Q: Which surface of the target does this minibinder cover?

A: The target is a bacterial Fido domain-containing protein, and the binder lies across two helices near its C-terminal end and the loop between them. The patch mixes hydrophobic side chains with lysines, arginines and some acidic residues. All structures and binding outcomes here are computed, not measured.

Q: These are the starting sequences.

Target: MTWYPDINDLKSYFLILKTRYPDLEKEHLIGDKEQELEGIIDNLQYGLPMEQLDFWLKTVRFLRDLISSHPYTEGNHRLAYISTQIFLRKNGYLLELPEEEAEKFTRLVGDKLAEGNIIRNFKLIAKWLKSKCKK

Binder: DDIEDLGELTLDMAKVIDEEDAPDLFDFFMDNVKAKYSKVYPKEVEKFYKKYKAKLKKSKNPKKLLIDILKSFLKIYRAGDRLWFIRML

Predicted complex (target, then binder):
Amino acid sequence: MTWYPDINDLKSYFLILKTRYPDLEKEHLIGDKEQELEGIIDNLQYGLPMEQLDFWLKTVRFLRDLISSHPYTEGNHRLAYISTQIFLRKNGYLLELPEEEAEKFTRLVGDKLAEGNIIRNFKLIAKWLKSKCKK
Amino acid sequence: DDIEDLGELTLDMAKVIDEEDAPDLFDFFMDNVKAKYSKVYPKEVEKFYKKYKAKLKKSKNPKKLLIDILKSFLKIYRAGDRLWFIRML
């Protein structure tokens, strides 16, 4: 059975980031983005195009949706990474990238996966992400 | 530097994908190259794309060929040649 986060989990992860990174101390959830976060969580669990066939495609979509929705004033790439890392860990997979590599990965996923064929790109990234995880 | 980081990620991806994925991964890389360079160098980027896409389609080892293409790009780019796709024509 797959574990899924709720919105309180995501909010807690950002609080953790604020204690870890002083540059985030004054950053906050943007206006009405809470509802958008709820939608991202629902799509992670119930998203129609991909949810029935591939855990790894769900993971990549979750990561990208958090980056692209930009729910907080700053720190969204770090939130997306830690949320993905915890989602994977709760489901039996360890993702441990050096901090610099994690930053590059999240930036490229947020900026570059939209070019061209999104479905093709998600499949390629999902294979890579799986290869970086331990069981 | 976005294009160098893209190349590094794409190279790392090329090492873990299946042989049949190599043309798709090349298209992922090239869609971003086109977004960056084609406004100023549309003919040169298209010529580069067509040349190497054709080579990938003919190759018995398209994964290895893609790795070699990406390594050549990174070498030329890191040496300071920002028009690497022209150099590789």
């Amino acid at each position: 059975m797959t574990w899924y986060p709720d919105i309180n989990d995501l909010k807690s992860y950002f609080l953790i980031l604020k204690t870890r990174y002083p540059d985030l101390e004054k950053e906050h959830l943007i206006g009405d983005k809470e509802q958008e976060l709820e939608g991202i969580i629902d799509n992670l669990q119930y998203g129609l195009p991909m949810e029935q066939l591939d855990f790894w495609l769900k993971t990549v979509r979750f990561l990208r949706d958090l980056i692209s929705s930009h729910p907080y004033t700053e720190g969204n790439h770090r939130l997306a990474y830690i949320s993905t890392q915890i989602f994977l860990r709760k489901n039996g997979y360890l993702l441990e990238l050096p901090e610099e590599e994690a930053e590059k990965f999240t930036r490229l996923v947020g900026d570059k996966l939209a070019e061209g064929n999104i479905i093709r790109n998600f499949k390629l990234i999902a294979k890579w992400l799986k290869s970086k995880c331990k069981k | 530097d976005d294009i160098e980081d893209l190349g590094e990620l794409t190279l790392d991806m090329a090492k873990v994908i299946d042989e049949e994925d190599a043309p798709d991964l090349f298209d992922f890389f090239m869609d971003n190259v086109k977004a960056k360079y084609s406004k100023v160098y549309p003919k040169e980027v298209e010529k580069f794309y067509k040349k190497y896409k054709a080579k990938l389609k003919k190759s018995k080892n398209p994964k290895k060929l893609l790795i070699d293409i990406l390594k050549s790009f990174l070498k030329i780019y890191r040496a300071g040649d920002r028009l690497w796709f022209i150099r590789m024509l």

How do I tell their residues apart?

A: The binder ends at position 89, so every residue numbered above 100 is the target's. Each step is compared with the reference, the best design so far, which changes only when a variant scores above it.

Q: The first step is L9V with F28Y. What do the original residues touch?

A: L9, in the binder's first helix, rests on L108 and W128, while F28, in the second, meets L113 and N121. The pair is predicted to be harmful. V9 keeps only L108 and Y28 only N121. Valine is probably too short to reach the tryptophan, though either substitution could be responsible.

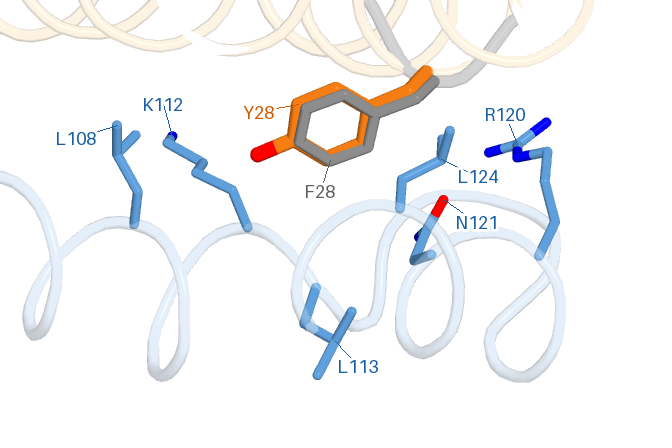
F28Y among target L108, K112, L113, R120, N121 and L124, with the old side chain gray, the new one orange and target residues blue. The close-ups each come from a single predicted structure, whose polar contacts are dashed; the text follows the consensus of the predictions, so the two can differ.

Q: What about L9A with D12Q?

A: Besides L9's hydrophobic contacts, this involves D12, which lies near acidic E101, hydrogen-bonds to W128 and forms a salt bridge with K132. The variant scores below the reference. A9 loses W128, and Q12 merely grazes it and cannot supply the salt bridge. Both changes plausibly loosen the hold around that ring.

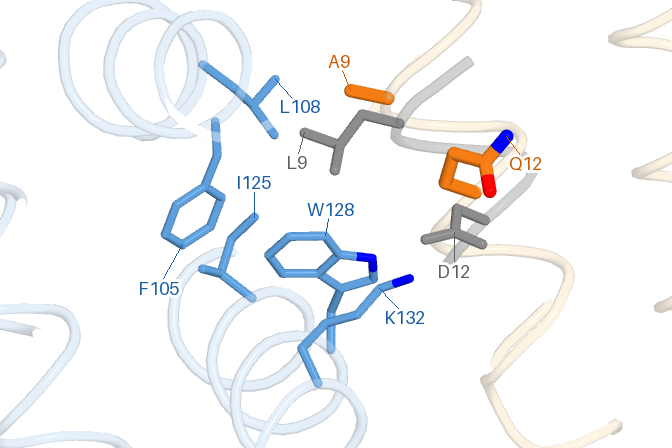
L9A and D12Q with target F105, L108, I125, W128 and K132.

Q: How do D2Y, D27W and F28Y fare together?

A: D2, at the start of the first helix, pairs with R107 and K112; D27 only brushes R120; F28 meets L113 and N121. The modelled interface deteriorates sharply. Y2 lies on L108 and K112, W27 on G116 and R120, and Y28 on L113. Binder D31 loses its bridge to R120, so the added packing may not repay the lost charge pairs.

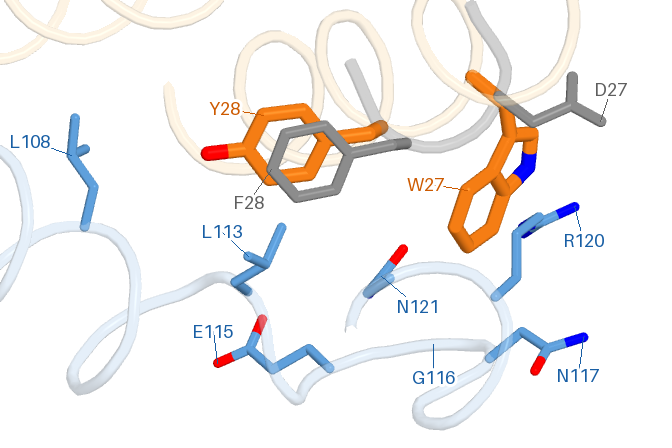
F28Y and D27W near target L113, G116, R120 and N121.

Q: And D5K with I17M?

A: D5 forms salt bridges with K104 and R107, and I17, in the loop after the first helix, hardly reaches L124. This is expected to be a weaker binder. M17 gains L124, K127 and W128, but K5 finds no stable partner and D2's bridges vanish. A lysine facing basic residues is the likely cost.

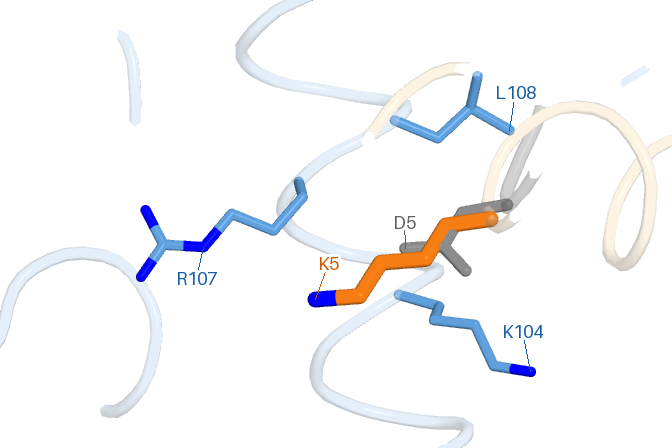
D5K beside target K104, R107 and L108.

Q: Next come L9F and I17L.

A: L9 sits against L108 and W128, with I17 just skimming L124. The combination is predicted to be beneficial and becomes the reference. F9 additionally reaches F105 and I125, while L17 settles against L124 and K127. Fuller hydrophobic packing probably helps, although this step cannot divide the credit.

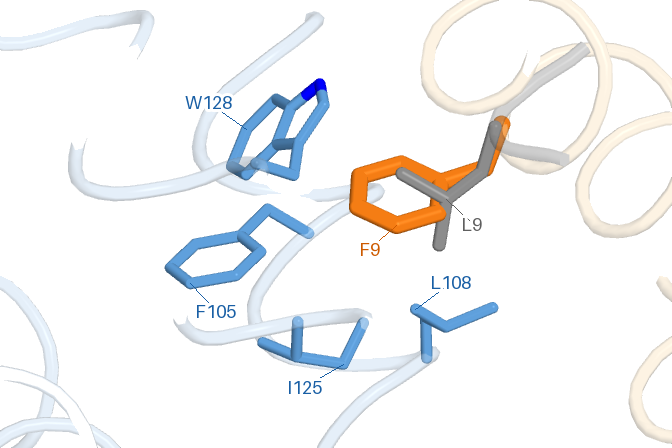
L9F among target F105, L108, I125 and W128.

Q: What happens with D2Q and D27W?

A: D2 now bridges to K112, and D27 is at the edge of R120. The variant scores far below the reference. Q2 only grazes D111, and W27 leans on N117 and R120. D31 again loses R120, along with E115 and G116, which suggests that the bulky ring displaces its neighbour.

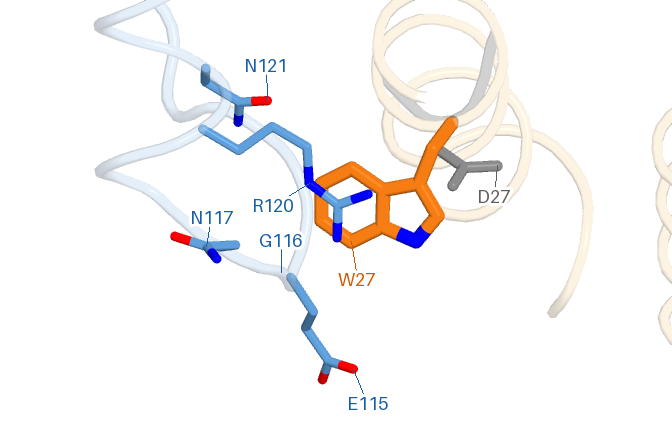
D27W beside target E115, G116, N117, R120 and N121.

Q: How about E8N, L17Y and L25A?

A: E8 pairs with K104 from the first helix, L17 contacts L124 and K127, and L25, in the second helix, scarcely meets L124. The set is predicted to be deleterious. Y17 keeps both partners and hydrogen-bonds to the L124 backbone, and A25 remains marginal. N8 loses its salt bridge and M13 slips off I125, either of which might outweigh the new bond.

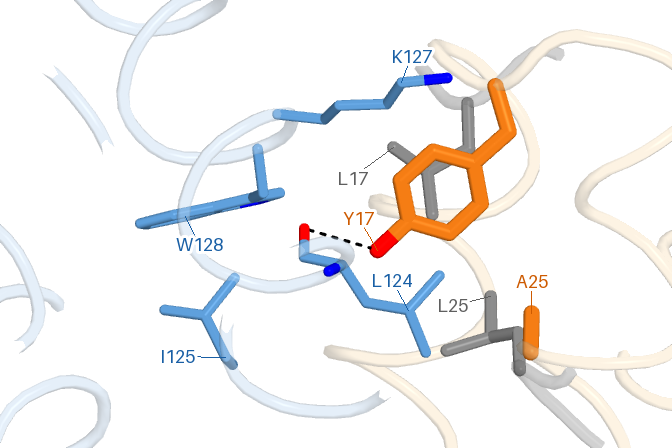
L17Y and L25A near target L124, I125, K127 and W128.

Q: What do L6E, L17D and N32Y do?

A: L6 lightly touches L108 and K112, L17 covers L124 and K127, and N32 rests on the target loop at K112 and E115. The predicted effect is very harmful. No reliable bound arrangement emerges, so new contacts cannot be read. Putting charges in place of two leucines is one possible cause.

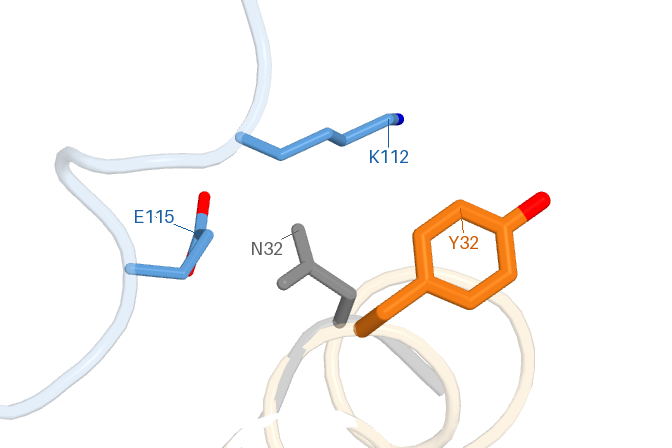
N32Y overlaid on the reference pose beside target K112 and E115.

Q: And the combination of D5S, F9L and F28A?

A: D5 pairs with K104, F9 contacts F105, L108, I125 and W128, and F28 spans L108, K112, L113 and N121. The result is predicted to be neutral, so the reference stays. S5 still touches K104, L9 holds L108 and W128, and A28 makes only glancing contacts. Neither ring seems essential here, perhaps because D2, L6 and D21 gain packing.

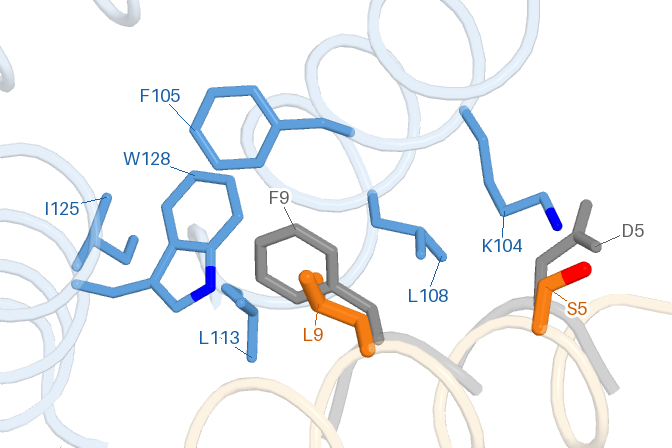
F9L and D5S with target K104, F105, L108, I125 and W128.

Q: Where do D24E and F28Q lead?

A: D24 lies on R120 and L124, one helical turn from F28 and its broad contact. The modelled interface deteriorates. E24 retains only L124, and Q28 just brushes N121 and L124. Since alanine is tolerated at 28 in the previous step, glutamine's polarity or the change at 24 is a likelier cause than lost bulk alone.

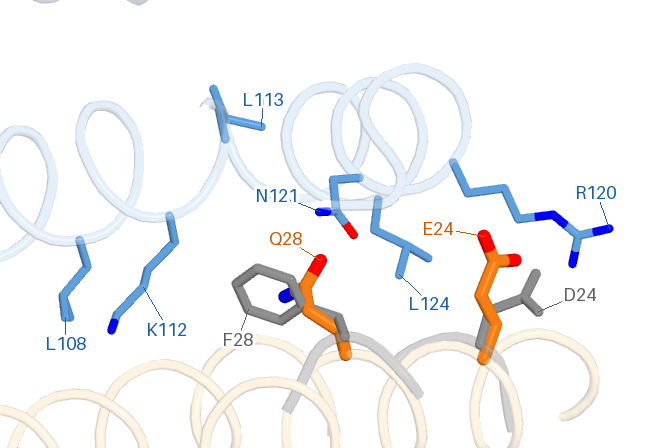
F28Q and D24E near target L108, L113, R120, N121 and L124.

Q: What of D2E, E8D and F9Y?

A: D2 pairs with K112 and E8 with K104, while F9 occupies the hydrophobic patch. A weaker binder is expected. E2 preserves its bridge, but the shorter D8 hardly reaches K104. Y9 keeps F105 and L108 while losing I125 and W128, possibly because its hydroxyl suits that nonpolar spot poorly.

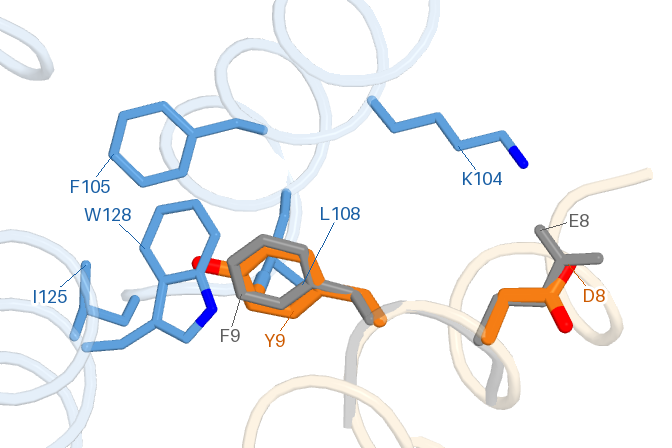
F9Y and E8D with target K104, F105, L108, I125 and W128.

Q: How does M13Q with D31E compare?

A: M13 reaches from the first helix to I125 and W128; D31 touches E115 and G116 and bridges to R120. This scores well below the reference. E31 keeps the bridge but loses E115, and Q13 keeps only W128. A polar amide is probably a poor substitute for methionine against isoleucine.

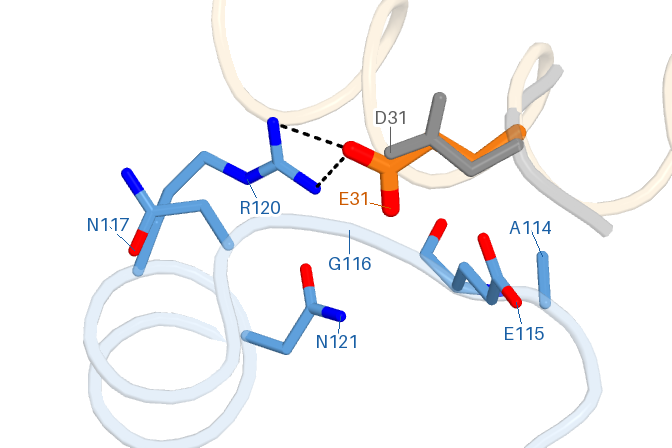
D31E beside target E115, G116, N117 and R120.

Q: Now D12I, D21W and D27Q?

A: D12 lies near E101, D21 pairs with K127 from the start of the second helix, and D27 skims R120. The trio is predicted to be strongly deleterious. The binder has no dependable placement, leaving the cause uncertain, although shedding acidic groups may weaken attraction to this basic surface.

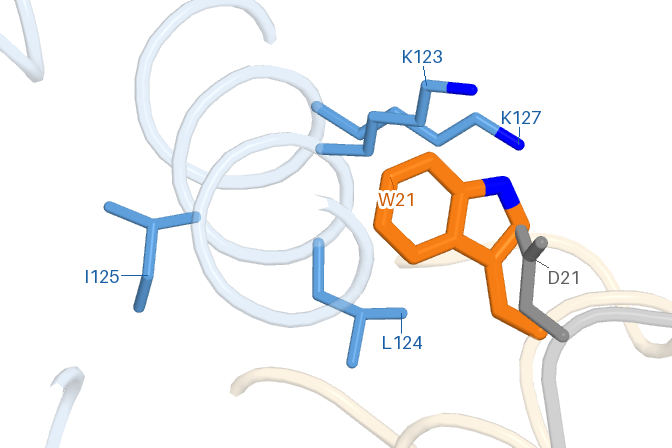
D21W overlaid on the reference pose near target K123, L124, I125 and K127.

Q: What follows from L17E, D27W and D31K?

A: L17 rests on L124 and K127, D27 borders R120, and D31 forms a salt bridge with that arginine. The variant is expected to be a much weaker binder. Its position on the target is uncertain, but K31 would plausibly repel R120, and E17 would put charge against a leucine.

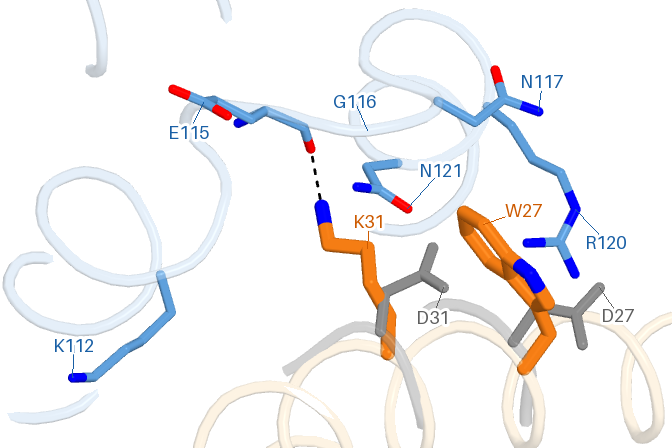
D31K and D27W near target E115, G116, N117 and R120.

Q: And D12A with L17T?

A: D12 sits close to the like-charged E101, and L17 contacts L124 and K127. The modelled interface deteriorates greatly. A12 only grazes W128, and T17 only grazes L124. Both may be too small, and any relief of repulsion from E101 seems not to compensate.

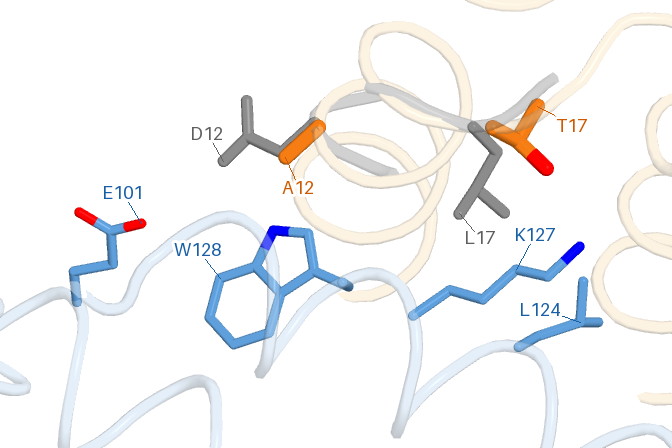
D12A and L17T with target E101, L124, K127 and W128.

Q: What about M13Q, L17I and I76L?

A: M13 meets I125 and W128, L17 meets L124 and K127, and I76, in the fourth helix, has no lasting target contact. The prediction is that these are highly harmful. Q13 hydrogen-bonds to the L124 backbone and keeps W128 but loses I125. Neither I17 nor L76 engages the target steadily. Lost hydrophobic packing probably outweighs the hydrogen bond.

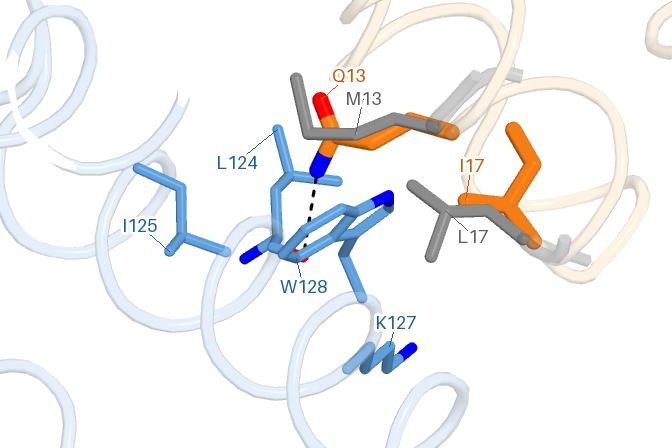
M13Q and L17I near target L124, I125, K127 and W128.

Q: How do I3E, V16T and L89Q turn out?

A: V16, ending the first helix, touches W128 and S131; I3 and the terminal L89 make no persistent target contact. The modelled interface improves, and this becomes the reference. T16 keeps W128, while E3 and Q89 stay uninvolved. Elsewhere L17 gains W128, A35 gains E115, and N32 hydrogen-bonds to the K112 backbone. The binder may seat better, but the contacts do not reveal which substitution is responsible.

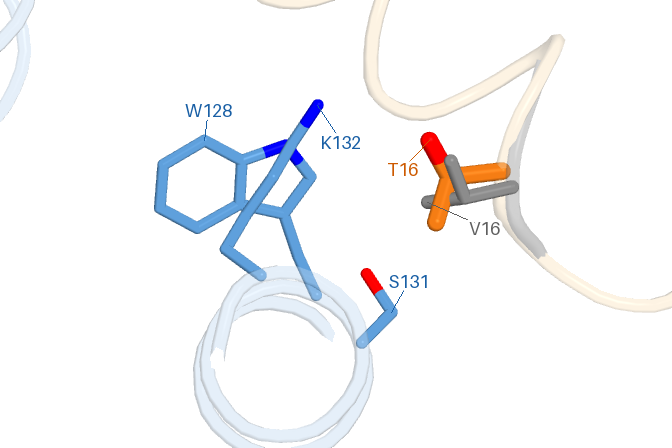
V16T beside target W128, S131 and K132.

Q: What is the effect of F9L with V45I?

A: F9 now contacts F105, L108 and W128, and V45, in the third helix, has no steady partner on the target. The pair is predicted to be harmless, with no gain, and is not carried forward. L9 keeps L108 and W128, and I45 remains uninvolved. Leucine again appears sufficient, hinting that I17L matters in the earlier gain.

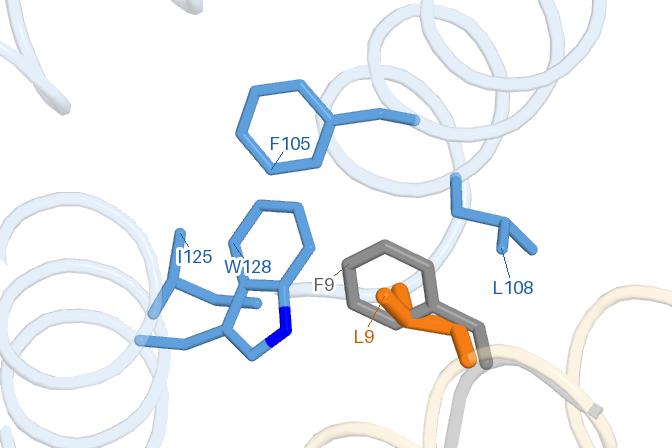
F9L among target F105, L108, I125 and W128.

Q: And M13L with A35Y?

A: M13 lies against I125 and W128, and A35, in the second helix, against E115. The variant scores far below the reference. Y35 still touches E115, but L13 loses I125, and L17 comes off W128. Methionine's length and flexibility may matter, though the tyrosine could also contribute.

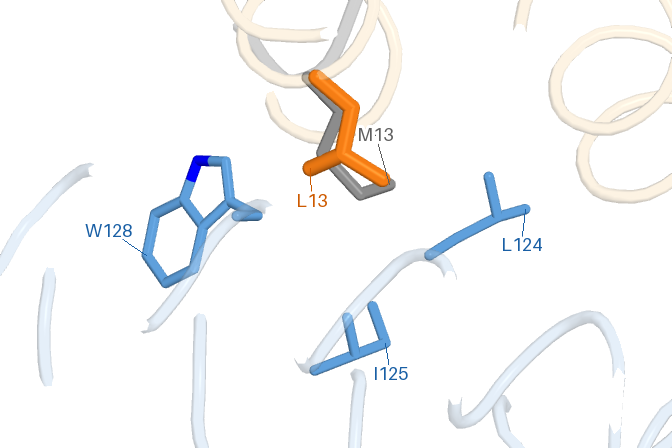
M13L beside target L124, I125 and W128.

Q: Which design is best overall?

A: It is the one carrying I3E, L9F, V16T, L17 in place of I17, and L89Q. It scores above the start, and its modelled interface is confident.

Final design: DDEEDLGEFTLDMAKTLDEEDAPDLFDFFMDNVKAKYSKVYPKEVEKFYKKYKAKLKKSKNPKKLLIDILKSFLKIYRAGDRLWFIRMQ

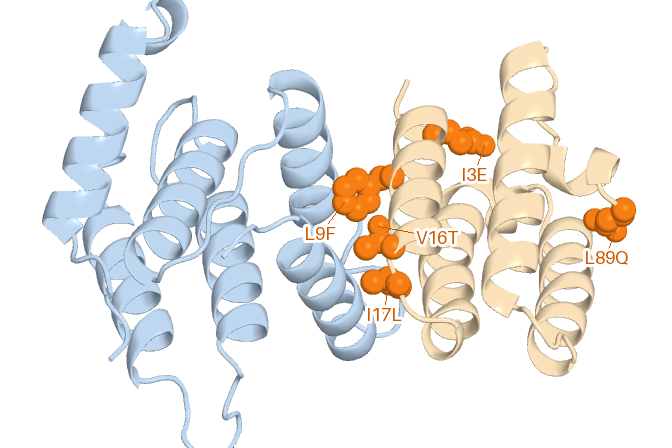
The final complex, with the target pale blue, the binder pale orange and side chains that differ from the start as orange spheres.

Q: What does this target want from a binder?

A: The predictions favor hydrophobic side chains over target L108, L124, I125 and W128: phenylalanine or leucine at binder position 9, methionine at 13 and leucine at 17. Around them, they favor acidic residues at 2, 5, 8, 12, 21 and 31, facing K104, R107, K112, R120, K127 and K132, although serine at 5 is tolerated in one combination. Position 28 takes phenylalanine or, in that same combination, alanine.

They disfavor lysine at 5 or 31, tryptophan at 27, short or acidic side chains at 17, valine, alanine or tyrosine at 9, and replacing D12 or M13. Because every step combines substitutions, these preferences for individual positions remain inferences.